# Shaping a minibinder against an IS200-like transposase domain

The surface covered by the binder is a helical stretch rich in tyrosine, glutamine and asparagine, bordered by strands and charged loops. It belongs to a bacterial transposase IS200-like domain-containing protein, and the binder is a three-helix miniprotein of 69 residues.

Target sequence: MNMPRRTLDSDTYYHVYNRGYNKQTLFYKNHDYERFLNKLIDLKPAYKSLSIKCFCVLPNHFHLLLIDIASENHPGMTISKFMNRLQVAYARYFSERYGSKLNPGLKSPVFEGRFKAKEVLDEAYLSQLVNYIEGNAVKHEIVSDIKHWPYTSWEPGKTFSLEKDFFADFD

Starting binder: MDEERVEELFEELSRNPHPPGSAEINTRMNRELARRAEERGLDPEDDDFSEEEFYEAMREAIREYLESL

Predicted structure:
């Protein structure tokens, strides 16, 4: 029996993250990052109440900051369903592209279990967490400056806003 | 000693994620969280910190940054 999908409250910000199974690299080439981010874009129309506030995708893990803005205040499955579809889609792509060469002999999971989600209840913490998430490539010494990592929601001259959805203009 | 300046920059980060110096503060922040995770026998690449731990680490990172100037 599969474990039930988690219910993550609507109108609550969540810091959502996961990493490769056994710390494996998830993203080897530019196309791998683009596949993951394009899937985010492709899924958004099916999850119109979902807002993605910021992200950073790194070689062996990713971070998202999400909120499900529900008009009727029902307990939401939107974040859980979105994350499951995103991870399943990327895991299939990763396995088809790398499975026989990186994990010969046995199929293994792509991700380290279920994604993690932590509630974010304070706007001051939310702002500082955006700094943490968008600058994570600097944290891991992949780059010396945030502007040199393309797989983050940070953009020069763009002002962060809690009221903006980073992917609002995508179909 | 520099606690007033620490709180000023802490409050700035609470309104603007990327003020001047924020990348240097981010680096120190992540080193501090990693140190705390190691002391607890946890994986420093996991983000298993509370808001209180995050804030404590952020203040320490700001303090160390300001002392480095």
């Amino acid at each position: 029996m599969n474990m039930p999908r988690r219910t993550l409250d609507s109108d609550t910000y969540y810091h959502v993250y996961n990493r490769g199974y056994n710390k494996q690299t998830l993203f080897y080439k530019n196309h791998d990052y683009e596949r993951f981010l394009n899937k985010l874009i492709d899924l958004k129309p099916a999850y119109k109440s979902l807002s993605i506030k910021c992200f950073c995708v790194l070689p062996n893990h990713f971070h998202l900051l999400l909120i499900d803005i529900a008009s009727e205040n029902h307990p939401g499955m939107t974040i859980s369903k979105f994350m499951n579809r995103l991870q399943v889609a990327y895991a299939r792509y990763f396995s088809e592209r790398y499975g026989s060469k990186l994990n010969p002999g046995l199929k293994s999971p792509v991700f380290e279990g279920r994604f993690k989600a932590k509630e974010v209840l304070d706007e001051a913490y939310l702002s500082q967490l955006v700094n943490y998430i968008e600058g994570n490539a600097v944290k891991h010494e992949i780059v010396s400056d945030i502007k040199h990592w393309p797989y983050t929601s940070w953009e020069p001259g763009k002002t962060f806003s809690l009221e903006k959805d980073f992917f609002a203009d995508f179909d | 000693m520099d606690e007033e300046r620490v709180e000023e920059l802490f409050e700035e980060l609470s309104r603007n994620p990327h003020p001047p110096g924020s990348a240097e503060i981010n680096t120190r922040m992540n080193r501090e969280l990693a140190r705390r995770a190691e002391e607890r026998g946890l994986d420093p690449e996991d983000d298993d910190f509370s808001e209180e731990e995050f804030y404590e680490a952020m203040r320490e990172a700001i303090r160390e940054y300001l002392e480095s100037l």

All structures and binding outcomes here are computed predictions, not measurements.

At the start, binder helix 1 meets target S127, Q128 and N131, helix 2 reaches N131, Y132 and K139, and helix 3 lies against Y125, Q128 and Y132. An acidic binder loop faces target R19 and K23. Each design adds mutations to the incumbent, meaning the best binder so far.

## 1. N30Q

With N30Q, the binder is predicted to bind more strongly than the starting design. N30, on helix 2, rests against target Y132 and K139. Glutamine keeps the amide but adds a methylene, and it hydrogen-bonds to the target backbone at N131 and Y132 while touching G135, V138 and K139. That extra reach probably explains the gain. This design becomes the incumbent.

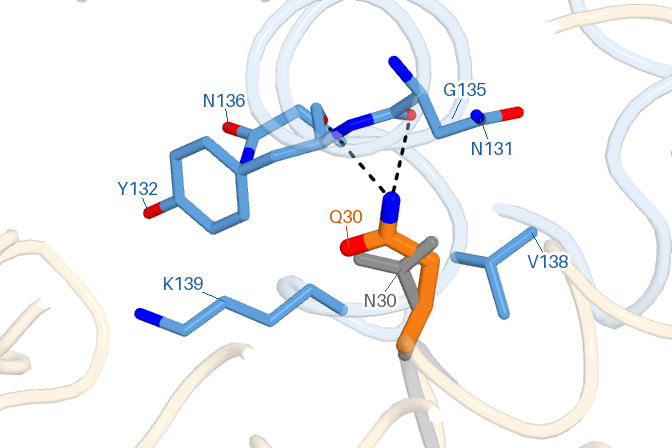
N30Q near target N131, Y132, G135, V138 and K139, with the old binder overlaid on the new pose (old side chain gray, new orange, target residues blue). The close-ups each come from a single predicted structure, whose polar contacts are dashed; the text counts only contacts that most of the models share.

## 2. N26Y/R31S

Once N26Y/R31S is adopted, predicted binding is far looser. Both positions are on helix 2, where N26 hydrogen-bonds to the side chain and backbone of target N131, and R31 to the backbone of S144. Tyrosine may be too bulky and serine too short for those roles, but the variant has no reliable pose in which to check. The incumbent stays.

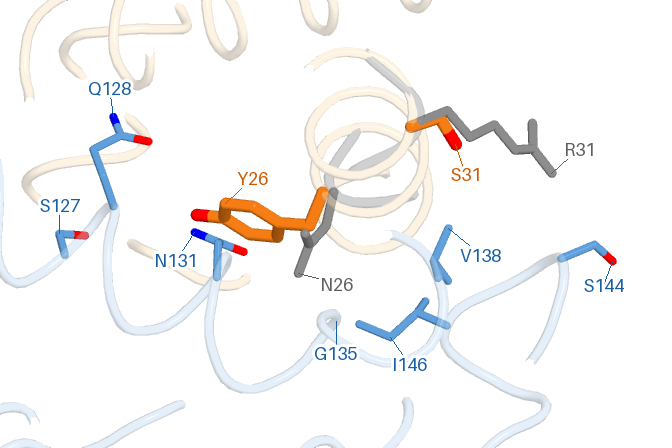
N26Y/R31S overlaid on the earlier pose, near target N131, S144 and I146.

## 3. A23R/T27V/E38R

For predicted binding, A23R/T27V/E38R is highly beneficial. Along helix 2, A23 touches only target W154, whereas arginine also lies against I146 and forms a salt bridge with D145. V27 trades threonine's hydrogen bond to the I146 backbone for packing against V138, D145 and I146. R38 pairs with target E141, where glutamate had no lasting contact.

Positive charges now meet acidic residues and valine meets a hydrophobic patch, though the individual contributions cannot be separated. All three mutations are carried forward.

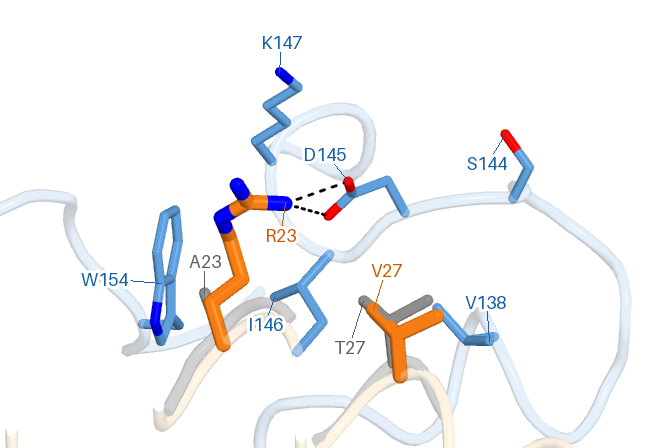
A23R and T27V beside target V138, D145, I146 and W154.

## 4. P17A/D47N

The complex bearing P17A/D47N is predicted to be much looser than the incumbent's. In the first loop, A17 keeps proline's contacts with target V130, N131 and F160. In the acidic loop, D47 only grazes target K139, while N47 hydrogen-bonds to it and to Y132.

These local contacts do not explain the drop. Losing proline's rigidity might matter, as might the loss of contact between binder N26 and V27 and target I146. Neither mutation is kept.

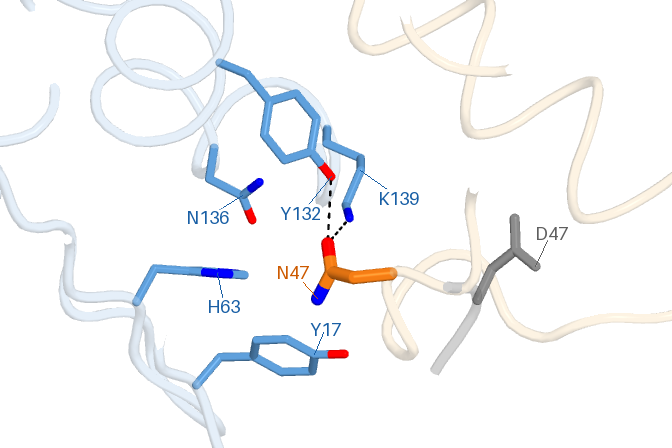
D47N near target Y17, Y132 and K139, with the old binder overlaid on the new pose.

## 5. V27D/Q30R/E51R

V27D/Q30R/E51R, placed in the incumbent, shifts predicted binding sharply for the worse. D27 gives up valine's packing against target V138, D145 and I146, and R30 loses glutamine's backbone hydrogen bonds. On helix 3, R51 turns a like-charge encounter with target D122 into a salt bridge, but the helix 2 losses seem to outweigh any benefit. The incumbent stands.

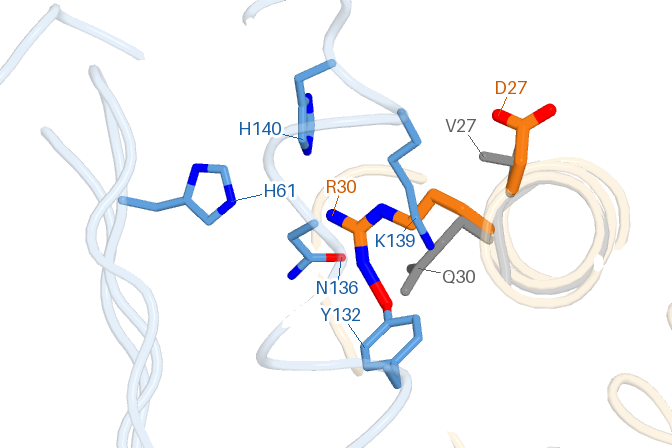
Q30R and V27D near target Y132, N136 and K139, with the old binder overlaid on the new pose.

## 6. R23F

Predicted engagement of the target wanes with R23F. Phenylalanine still touches target I146 and W154 and adds G135, but it cannot form the D145 salt bridge. Binder V27 also loses contact with D145 and I146. The charge pair therefore appears worth having, even with target K147 close by. R23 stays.

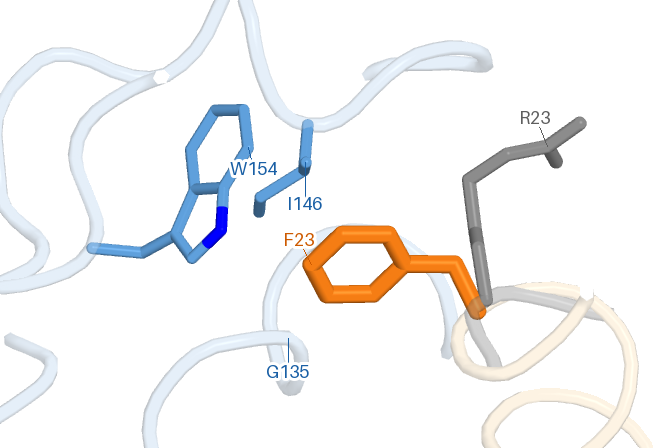
R23F near target G135, I146 and W154, with the old binder overlaid on the new pose.

## 7. F54I/Y55F

With F54I/Y55F, the binder is predicted to bind more strongly than the incumbent. On helix 3, F54 spans target Y125, Q128 and Y132, while the smaller I54 sits against L129 and Y132. F55 loses tyrosine's hydrogen bonds to D122 and the Y125 backbone, but keeps its packing against Y125 and Q128 and adds L129. The pair may fit this largely hydrophobic face better, and both are kept.

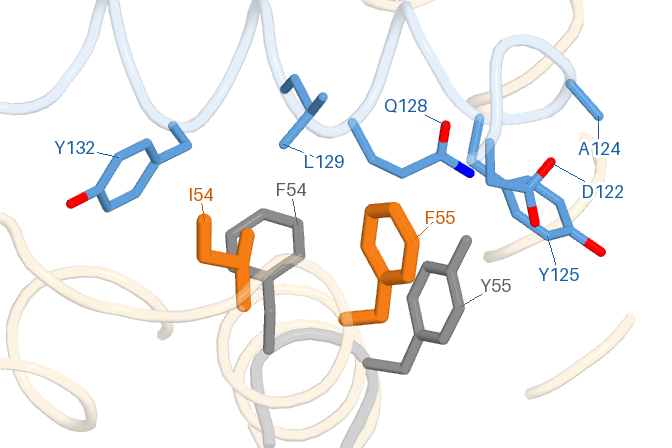
F54I/Y55F against target D122, Y125, Q128, L129 and Y132.

## 8. M29F

With M29F adopted, the binder is expected to hold the target about as before. M29, on helix 2, touches target Y132, and the ring adds N131. Meanwhile binder F10 loses contact with Y125 and Q128, so gains and losses may cancel. The incumbent keeps M29.

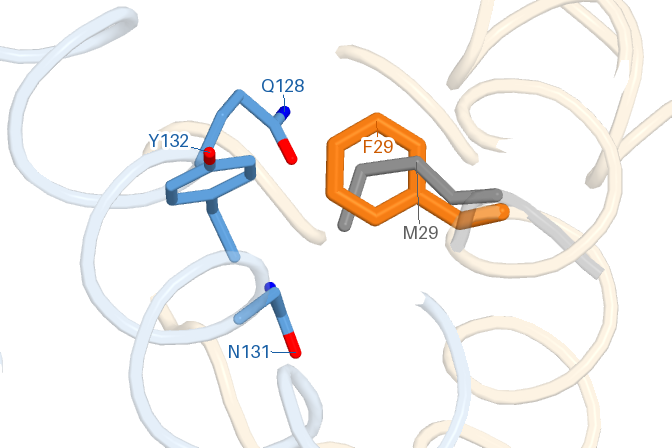
M29F beside target Q128, N131 and Y132.

## 9. F49P

For predicted binding, F49P is beneficial. In the loop leading into helix 3, F49 touches target K139 and makes a backbone hydrogen bond to K118. Proline gives up both and settles against Y132. The contacts alone do not account for the gain, but proline's restricted backbone may steady the loop in a useful shape. This is the new incumbent.

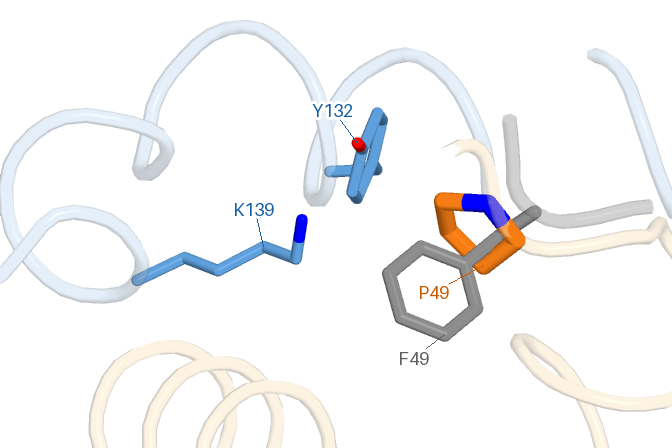
F49P near target Y132 and K139.

## 10. F10K/I54L

The F10K/I54L complex is predicted to be looser than the incumbent's. F10, on helix 1, lies against target Q128, which lysine only brushes. L54 keeps isoleucine's contacts with Y125 and Y132 and adds L129. Binder S14 and P17 also lose hydrogen bonds to target Q128 and N131. A disturbed helix 1 is a plausible cause, though neither mutation is tested alone. Both are dropped.

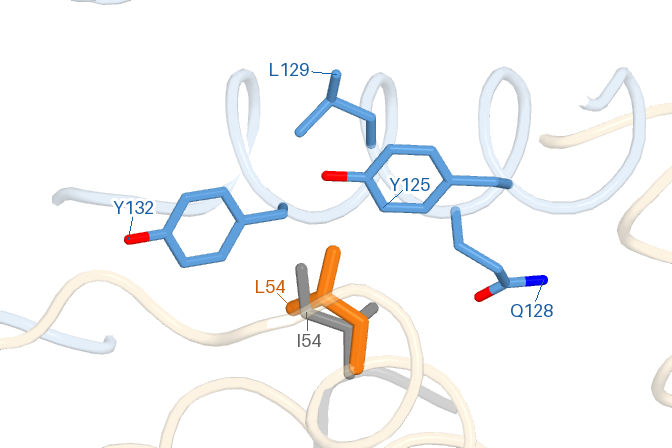
I54L among target Y125, Q128, L129 and Y132.

## 11. Q30D/R38N

Placed in the incumbent, Q30D/R38N makes predicted binding far weaker, and no dependable pose emerges. Aspartate is shorter than glutamine and lacks the amide that donates hydrogen bonds to the target backbone at N131 and Y132. Asparagine cannot reproduce R38's salt bridge with target E141. Either loss could be responsible, and the incumbent stays.

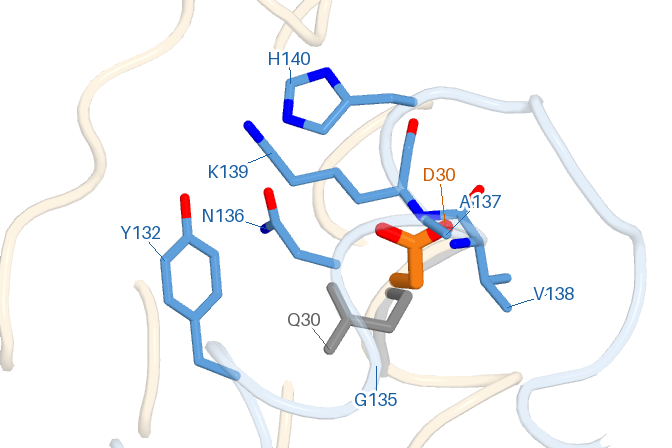
Q30D overlaid on the earlier pose, near target Y132, G135, V138 and K139.

## 12. E45M

Predicted engagement is essentially unchanged by E45M. In the acidic loop, E45 hydrogen-bonds to target N60, whereas methionine lies against target R19, K23 and N60. Either the exchange is even or this position contributes little. E45 is retained.

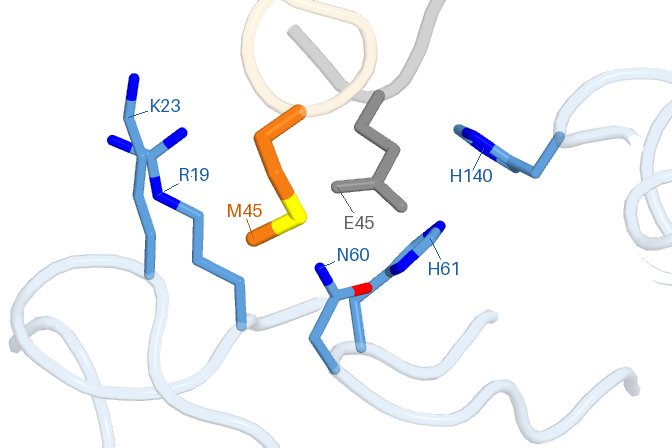
E45M near target R19, K23 and N60.

## 13. L13A/Q30K/R31L

With L13A/Q30K/R31L, the binder is predicted to bind far more weakly, and its placement is too uncertain to interpret. In the incumbent, L13 hydrogen-bonds through its backbone to target S127, which alanine could also do in principle. K30, however, replaces the amide with a positive charge near target K139, and L31 lacks arginine's donors for the S144 backbone. Those are the likelier liabilities. None is kept.

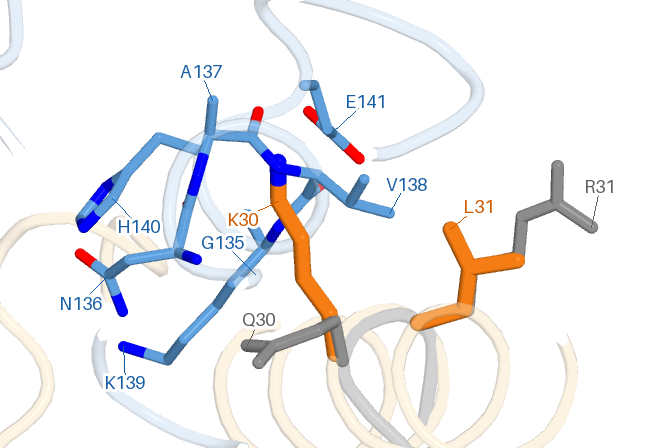
Q30K and R31L overlaid on the earlier pose, near target G135, V138, K139 and E141.

## 14. F55Y

Once F55Y is adopted, predicted binding is about as before. The restored hydroxyl brings back the hydrogen bonds to target D122 and the Y125 backbone, and the ring still meets Y125 and Q128. The hydroxyl thus seems optional. This suggests that F54I drove the gain in design 7, although the binder has since acquired P49. F55 stays.

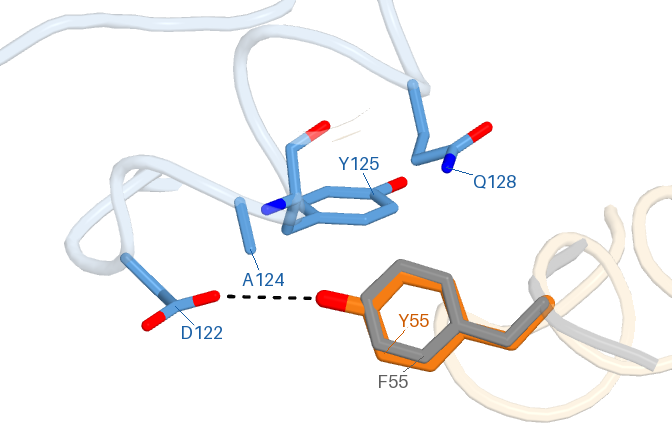
F55Y beside target D122, A124, Y125 and Q128.

## 15. M29V/D47E/M58I

For predicted binding, M29V/D47E/M58I is detrimental. V29 loses methionine's contacts with target N131 and Y132, and I58, on helix 3, keeps Q128 but loses N131. E47 preserves the salt bridge and backbone hydrogen bond that D47 now makes with target K139. The shorter, branched replacements for methionine are the more likely cause, since both withdraw from N131. The incumbent is unchanged.

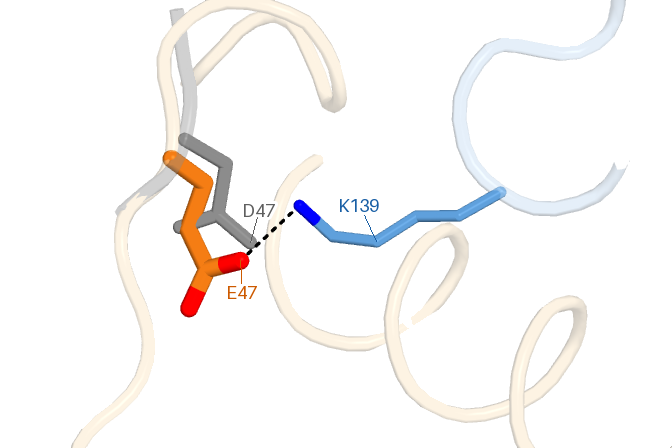
D47E next to target K139.

## 16. S14Q

The complex bearing S14Q is predicted to be looser than the incumbent's. On helix 1, serine touches target A124 and hydrogen-bonds to Q128. Glutamine keeps A124 and gains packing and a backbone hydrogen bond with S127, but loses the Q128 bond. Binder L13 and P17 lose their backbone hydrogen bonds too, suggesting that the larger side chain nudges this segment out of place. S14 stays.

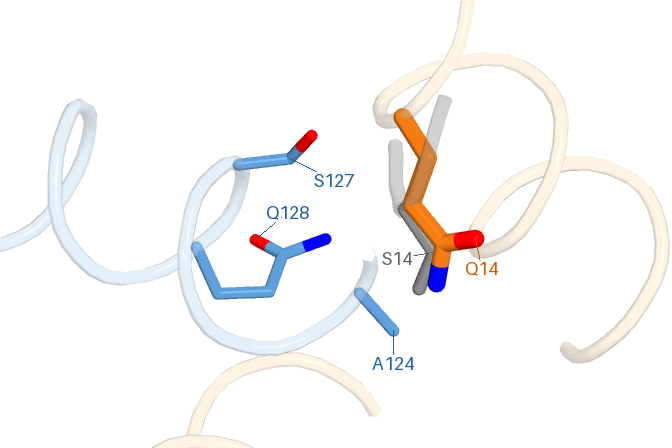
S14Q near target A124, S127 and Q128.

## 17. E45S

E45S, placed in the incumbent, leaves predicted binding about where it was. Serine touches target H140 instead of bonding to target N60, and binder D47 loses its salt bridge with K139 at no evident cost. Together with E45M, this points to a tolerant position. The incumbent keeps E45.

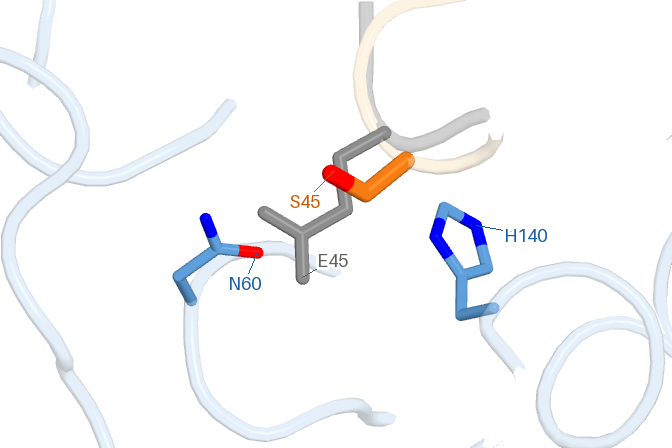
E45S near target N60 and H140.

## 18. F10L/R23Y/M58Q

Predicted engagement weakens with F10L/R23Y/M58Q. L10 makes only glancing contact with target Q128, where phenylalanine sat against it. Y23 still touches I146 and W154 and hydrogen-bonds to D145 and the K147 backbone, but the salt bridge is gone. Q58 gains a hydrogen bond to Q128 and loses methionine's contact with N131. The result fits R23F, though any of the three could contribute. None is carried forward.

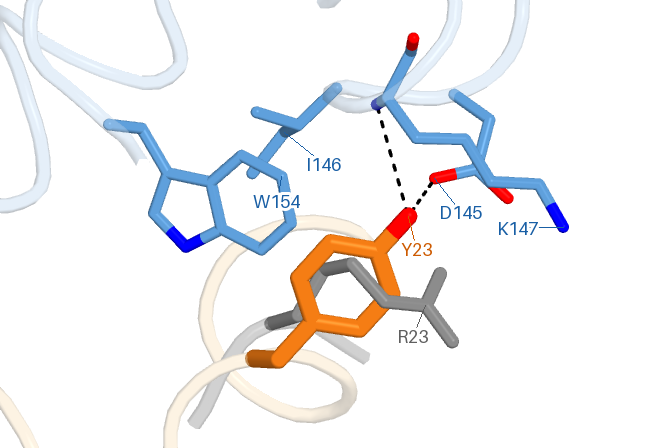
R23Y beside target D145, I146, K147 and W154.

## What the predictions favor

The best binder is design 9, which carries A23R/T27V/N30Q/E38R/F49P/F54I/Y55F. It has a confidently modeled interface and is predicted to bind far more strongly than the starting design.

Final binder: MDEERVEELFEELSRNPHPPGSREINVRMQRELARRARERGLDPEDDDPSEEEIFEAMREAIREYLESL

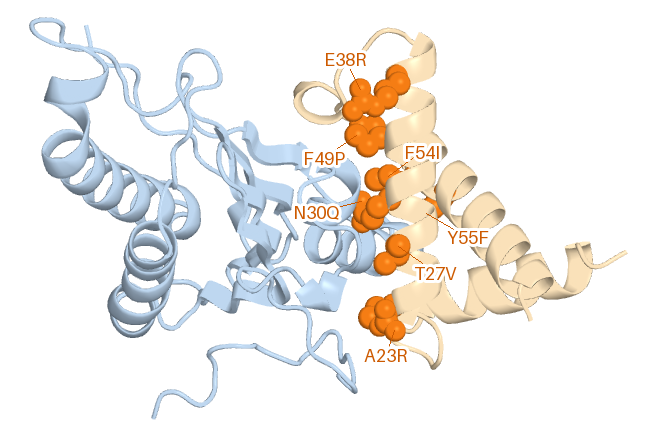
The final complex, with the target pale blue, the binder pale orange and side chains that differ from the start as orange spheres.

Binder helix 2 appears to carry much of the interface. The predictions favor glutamine at 30 to reach the target backbone at N131 and Y132, and arginine at 23 to pair with D145 while lying against I146 and W154. With less direct evidence, they also favor valine at 27 against V138 and I146, arginine at 38 opposite E141, and keeping N26 and R31 for their hydrogen bonds.

The target's Y125 and Y132 face suits binder isoleucine at 54, either phenylalanine or tyrosine at 55, and proline at 49. Toward target Q128 and N131, the preferred set is F10, a small S14, P17, and side chains with methionine's reach at 29 and 58. Binder position 45 looks tolerant.

Avoid replacing R23 with an aromatic residue or enlarging S14 to glutamine. Be wary of charge at 27 or 30 as well: every such design is predicted to bind far more weakly, although each carries other mutations too.